Engineer: The target is the FAD assembly factor SdhE from Gammaproteobacteria: MDADRARITWACRRGMLELDLMLEGFMERGYDALPEAERPVFERLLKTGDQQLLAWLMGHEQTDEKEFIHVIKAIRTST

The starting design is an antibody Fv: VH: DVQLQESGPSLVKPSQTLSLTCSVTGDSVTRHQWSWIRKFPGNRLEYMGYVFLLGETAYNPSLKSRISITRDTSKNQYYLDLNSVTTEDTATYYCANESDIYWGQGTLVTVSA VL: DIVLTQSPATLSVTPGNSVSLSCRASQSVSYFLHWYQQKSHESPRLLIKYASTLASGIPSRFRGRGRGTRFRLSINSVETEDFGMYFCQQLDEIPYTFGGGTKLEIK

Predicted structure:
């Protein structure tokens, strides 16, 4: 596991069960398939507050941030 | 290792409800997207829909008035109900985990009078 | 619904030769495309996820390429166990439709 992956994996630990499981799942099954240009987008997404991030990843809300659309879809389909 | 196994009747009469169970071992039905997919005679695959984390569902619009996908977390199972079937619903039905791409072995359901 | 068109419908090949299979989407699906193999009386088996990522346990002779509307699956030096059906699936929007398949058969 390279250093970038380890740092990002640590940032995926939010302390909220549902988020932690979704993001951990994505790191295991989807992150390597994420295009290189979208990896910084994912890191910016991780700066979103936990309740908002959960609402987007669960599909309860659609994001207004167009840059996040593909990364959220990748997380939802690979988690 | 994750395993998915379909079970249910192999013969259903027209106008009845087709009901199938997917039993999951090695993973939790409270995680991932858990899907139903069917394969018609002639090798045509059709995505039917999924159930997601907290019970959210999404369905193929062509089936939306007839399909229901549900789950029972205590049994670690999820289910397909397809109402008002016709002979055109004859197919092999698969349950699948979209994120890890595990598929059950499939179960043939024939709709016939 | 997004239509996936696979070509050719049937591909005959002598083992040891290489082949390339095509999948075309009716609109962009970005990189949200998977490739599956299905042999007779078996469940589909994932080969390539998200256009180009080799699935776990799949031999490196399989390679996926493409983005947008045009995708290809290559099999370098086909082996006898590779014969069967090949399907693409898009995961860009529900319903996550499949292509009609390419049958790979021995020449």

How does it sit?

Analyst: Every structure and change in binding here is a computer prediction, not a measurement. H: and L: mark the antibody's heavy and light chains, target residues have no prefix, and numbering runs sequentially along each chain.

CDR-H2 rests on the target's M22 and M58, while CDR-H1 and CDR-H3 reach R29 and the terminal T79. The light chain lays aromatic rings against A33, P35 and the helix running from H70 to S78.

Engineer: What does L:Y50→K do?

Analyst: The modelled interface deteriorates sharply. This CDR-L2 tyrosine lies against A33 and S78 and hydrogen-bonds to T77. The variant has no reliable placement, but a flexible, charged lysine probably cannot replace a flat ring tipped with a hydroxyl.

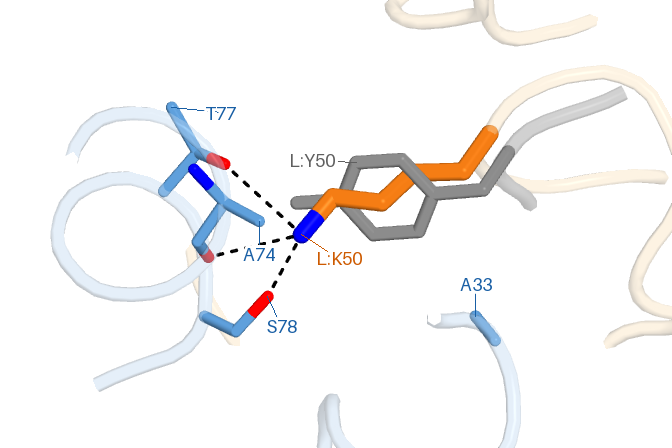
L:Y50→K, with the old side chain gray, the new one orange, and target residues A33, A74, T77 and S78 blue. The close-ups each come from a single predicted structure, whose polar contacts are dashed; a bond that most other predictions lack is treated as absent in the text.

Engineer: And L:Y31→M + L:F32→M + L:D92→S?

Analyst: The modelled interface deteriorates greatly, leaving the pose uncertain. In CDR-L1, L:Y31 covers P35 and E38, and L:F32 covers H70, K73 and A74. In CDR-L3, L:D92 forms a salt bridge with K73. Methionines lack the flat faces and serine lacks the charge, so any of these losses could matter.

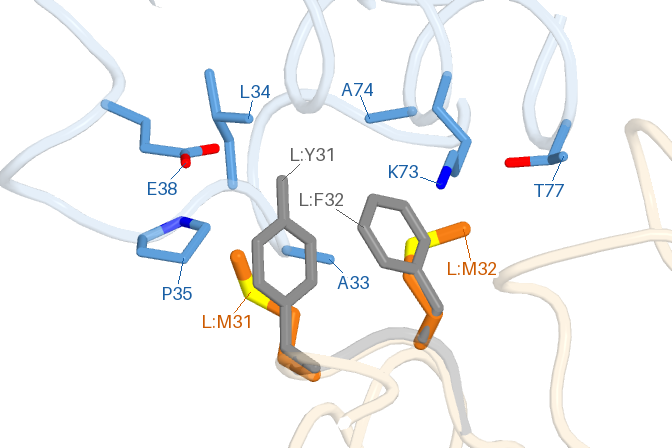
L:F32→M and L:Y31→M, overlaid on the parent pose near P35, E38, K73 and A74.

Engineer: What about L:F32→V + L:Y50→E?

Analyst: There is a large deterioration, with no dependable pose. Valine probably falls short of the helix surface that L:F32 covers, and glutamate puts a charge where L:Y50 meets the nonpolar A33. This variant cannot separate those effects.

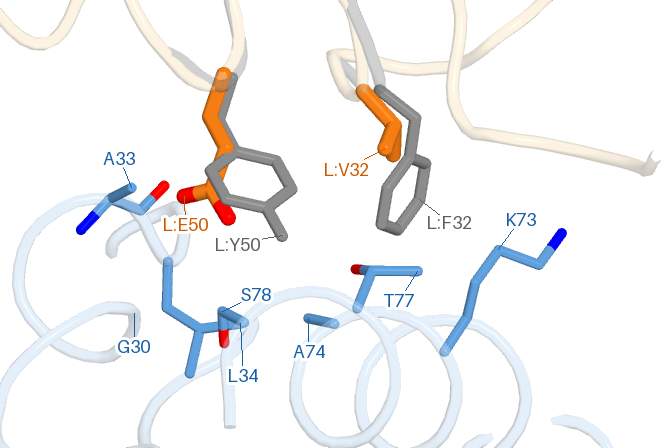
L:Y50→E and L:F32→V, overlaid on the parent pose near A33, K73, A74 and T77.

Engineer: How does H:H32→N + H:Q33→E + H:F52→Q fare?

Analyst: The modelled interface deteriorates severely, and its geometry becomes unclear. In the parent sequence, H:H32 hydrogen-bonds to R29 and the T79 backbone, H:Q33 grazes R76 and T77, and H:F52 rests against M22, M58, R76 and T79. Two rings go and a charge arrives together, so the cause stays open.

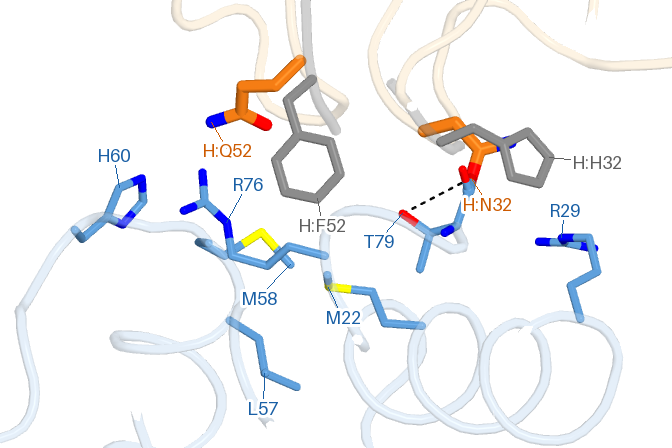
H:F52→Q and H:H32→N, with target residues M22, R29, M58, R76 and T79.

Engineer: What happens with H:H32→K + H:Q33→H?

Analyst: The modelled interface improves, and this becomes the parent sequence. Within CDR-H1, H:K32 gives up the old hydrogen bonds and lies against R29 despite their like charges. H:H33 now hydrogen-bonds to the R76 backbone, touches T79 and bonds with it backbone to backbone. That anchoring may outweigh the repulsion and the lost contacts of H:F52 with R76 and L:Y50 with S78, though neither mutation is isolated.

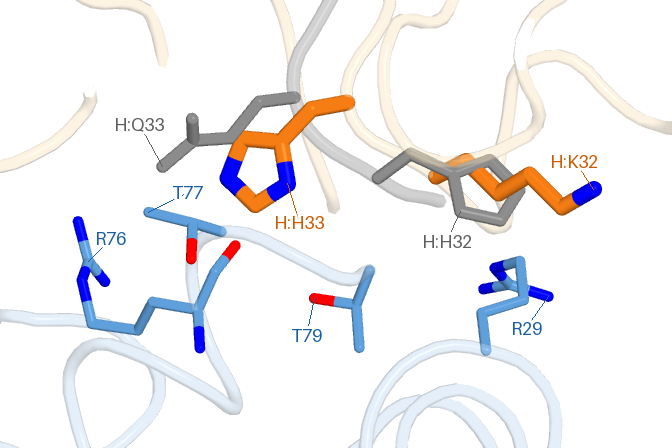
H:H32→K and H:Q33→H beside target residues R29, R76, T77 and T79.

Engineer: And H:K32→Q + H:F52→S + L:Y31→K?

Analyst: A steep deterioration follows, with no trustworthy placement. The mutations replace the lysine against R29, the ring on M22 and M58, and the tyrosine that covers P35 and hydrogen-bonds to E38. Lysine might seem a natural partner for E38, but nothing here shows that pair forming.

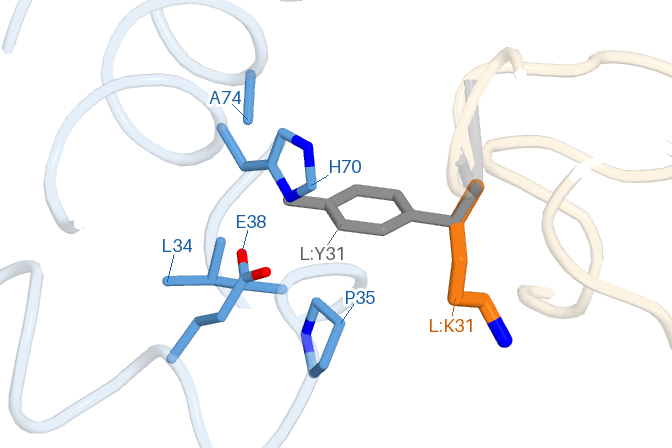
L:Y31→K, overlaid on the parent pose near P35, E38 and H70.

Engineer: What does L:F32→Y do?

Analyst: The modelled interface deteriorates sharply, though only a hydroxyl is added. Phenylalanine fits against H70, K73 and A74, perhaps leaving no room or bonding partner for a polar tip. Without a reliable pose for the variant, that remains an inference.

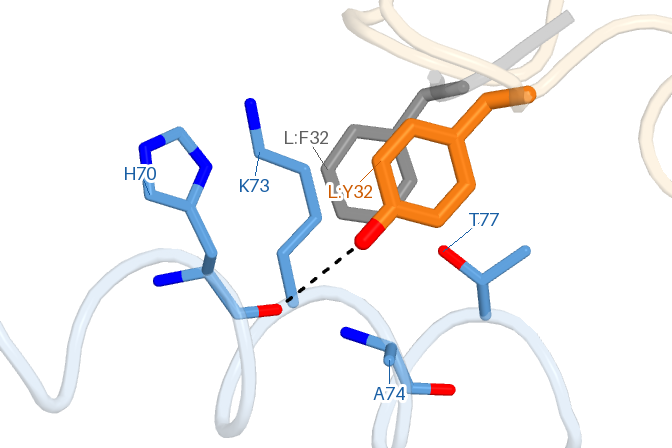
L:F32→Y beside target residues H70, K73, A74 and T77.

Engineer: What about H:I101→N?

Analyst: The modelled interface improves, and the mutation is carried forward. Neither residue at this CDR-H3 position keeps contact with the target, so direct contacts do not explain the gain. Elsewhere, H:K32 and H:L53 take over packing against T79 from H:H33, and H:L54 replaces H:L53 against E18. The loops may be settling differently.

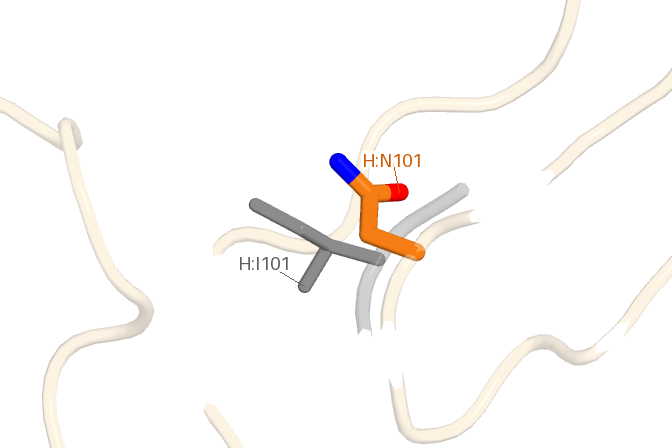
H:I101→N, with no target residue near enough to be drawn.

Engineer: How does H:R31→V + H:Y50→D + L:D92→E fare?

Analyst: It brings a large deterioration and an unresolved pose. H:R31 lies along L21, H:Y50 hydrogen-bonds to R76, and L:D92 pairs with K73. Valine and aspartate shorten the reach of the first two, while glutamate keeps the charge but moves it outward. Any of these could spoil the fit.

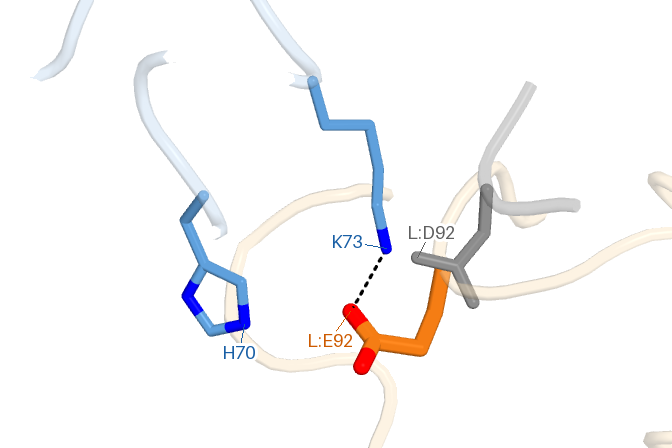
L:D92→E beside target residues H70 and K73.

Engineer: And H:F52→G + H:D100→A + L:E93→D?

Analyst: The modelled interface improves, giving a new parent sequence. Glycine abandons the ring's contacts with M22, M58 and T79, alanine loses the salt bridge to R29, and light-chain position 93 has no lasting contact either way. H:L53 shifts from M22 and T79 to E18 and L21, while H:H33 trades a hydrogen bond for packing at T79. Glycine may let CDR-H2 settle better, but the contacts do not clearly explain the gain or single out a mutation.

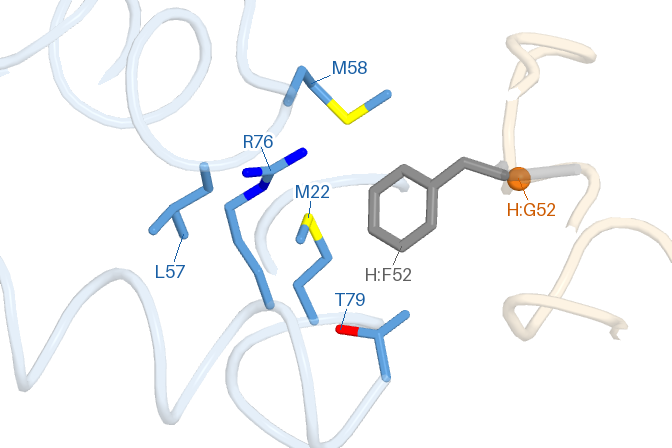
H:F52→G, with target residues M22, M58, R76 and T79.

Engineer: What happens with H:S99→E + L:F32→D?

Analyst: The modelled interface deteriorates greatly, and no convincing pose emerges. The small H:S99 hydrogen-bonds to R29 and the S78 backbone, where glutamate may be too bulky. Aspartate removes the L:F32 ring from H70, K73 and A74. Placing acids near the target's basic residues apparently does not compensate.

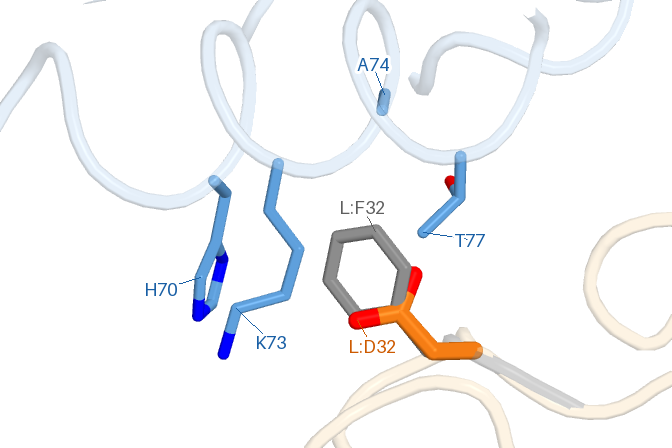
L:F32→D, overlaid on the parent pose near H70, K73, A74 and T77.

Engineer: What does H:L53→Q do?

Analyst: It causes a large deterioration. Leucine sits against E18 and L21, whereas glutamine only brushes them, M22 and T79. H:H33 gains hydrogen bonds to T79, while H:K32 loses its packing there. The patch seems to suit a compact, nonpolar side chain better than an amide.

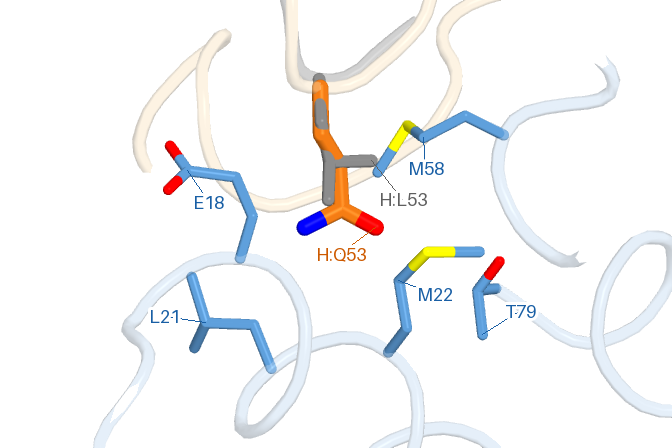
H:L53→Q among target residues E18, L21, M22 and T79.

Engineer: What about H:L53→W + L:T53→Y?

Analyst: The modelled interface deteriorates severely. Tryptophan leaves E18, keeps L21, reaches M22 and hydrogen-bonds to T79, while the CDR-L2 tyrosine adds D32 to the existing A33 contact. H:H33 and H:S99 gain bonds to the target's backbone, but H:K32 and H:N97 lose contacts with T79, and H:S99 loses its bond to R29. The added bulk may disturb the arrangement around the target's C-terminus, though either mutation could be responsible.

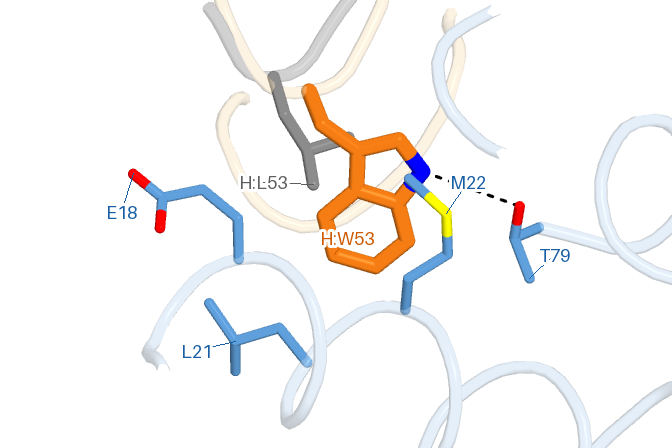
H:L53→W among target residues E18, L21, M22 and T79.

Engineer: And H:H33→E + L:Y31→N + L:Y50→E?

Analyst: The deterioration is large, and the placement uncertain. This strips away the histidine against T79, the tyrosine spanning P35, E38 and H70, and the tyrosine that now hydrogen-bonds to A74, T77 and S78. Smaller polar side chains probably cannot supply the same combination of packing and bonding.

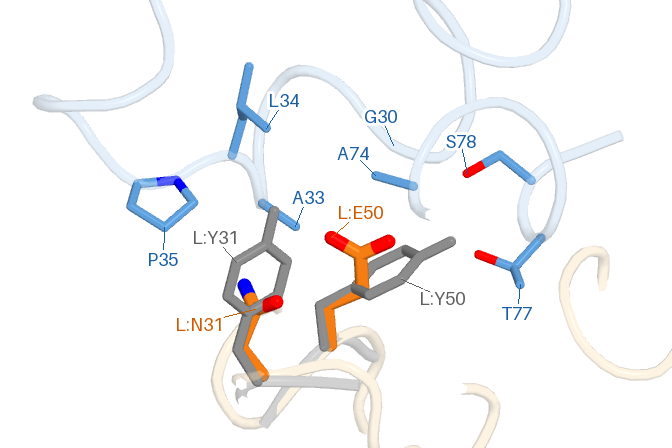
L:Y50→E and L:Y31→N, overlaid on the parent pose near A33, P35, T77 and S78.

Engineer: How does L:F32→V fare?

Analyst: The modelled interface deteriorates sharply, with no settled pose. This time valine comes alone, so it is enough to do the damage. Hydrophobicity seems insufficient without the ring's reach across H70, K73 and A74.

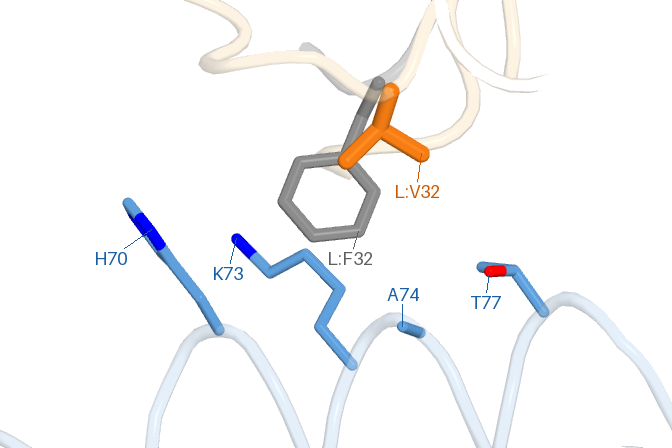
L:F32→V, overlaid on the parent pose near H70, K73, A74 and T77.

Engineer: Which design comes out best overall?

Analyst: The one carrying H:H32→K + H:Q33→H + H:F52→G + H:D100→A + H:I101→N + L:E93→D, whose modelled interface improves greatly on the start and has a confidently predicted pose. Its sequence is: VH: DVQLQESGPSLVKPSQTLSLTCSVTGDSVTRKHWSWIRKFPGNRLEYMGYVGLLGETAYNPSLKSRISITRDTSKNQYYLDLNSVTTEDTATYYCANESANYWGQGTLVTVSA VL: DIVLTQSPATLSVTPGNSVSLSCRASQSVSYFLHWYQQKSHESPRLLIKYASTLASGIPSRFRGRGRGTRFRLSINSVETEDFGMYFCQQLDDIPYTFGGGTKLEIK

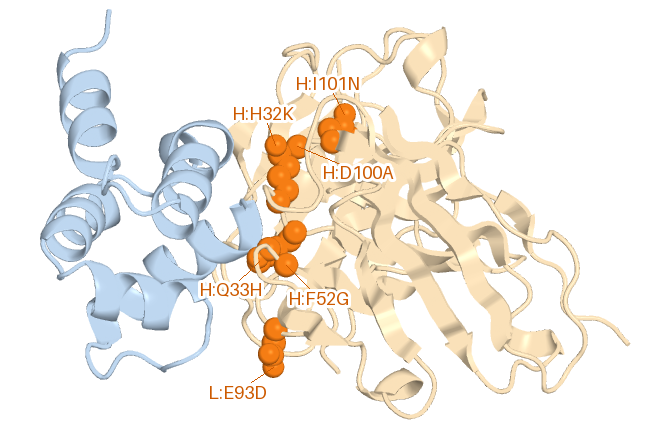
The whole final complex, with the target pale blue, the binder pale orange and side chains that differ from the start as orange spheres.

Engineer: So what does this target want from a binder?

Analyst: The predictions favor phenylalanine at L:32 against H70, K73 and A74, tyrosine at L:50 to cover A33 and hydrogen-bond to the last helix, and a compact, nonpolar leucine at H:53 against E18 and L21. Single mutations support each of these.

They also favor keeping the L:Y31 ring by P35 and E38, the L:D92 charge by K73, and the small, polar H:S99 by R29 and S78, though that evidence comes from combined mutations. The same caution applies to H:K32 and H:H33 around T79, and to H:G52, H:A100 and L:D93 as a group. Asparagine at H:101 helps on its own, apparently indirectly.

The predictions argue against shrinking L:F32 or adding a hydroxyl to it, putting an amide at H:53, and trading the light chain's contact rings for charges, even where the target offers an opposite charge nearby.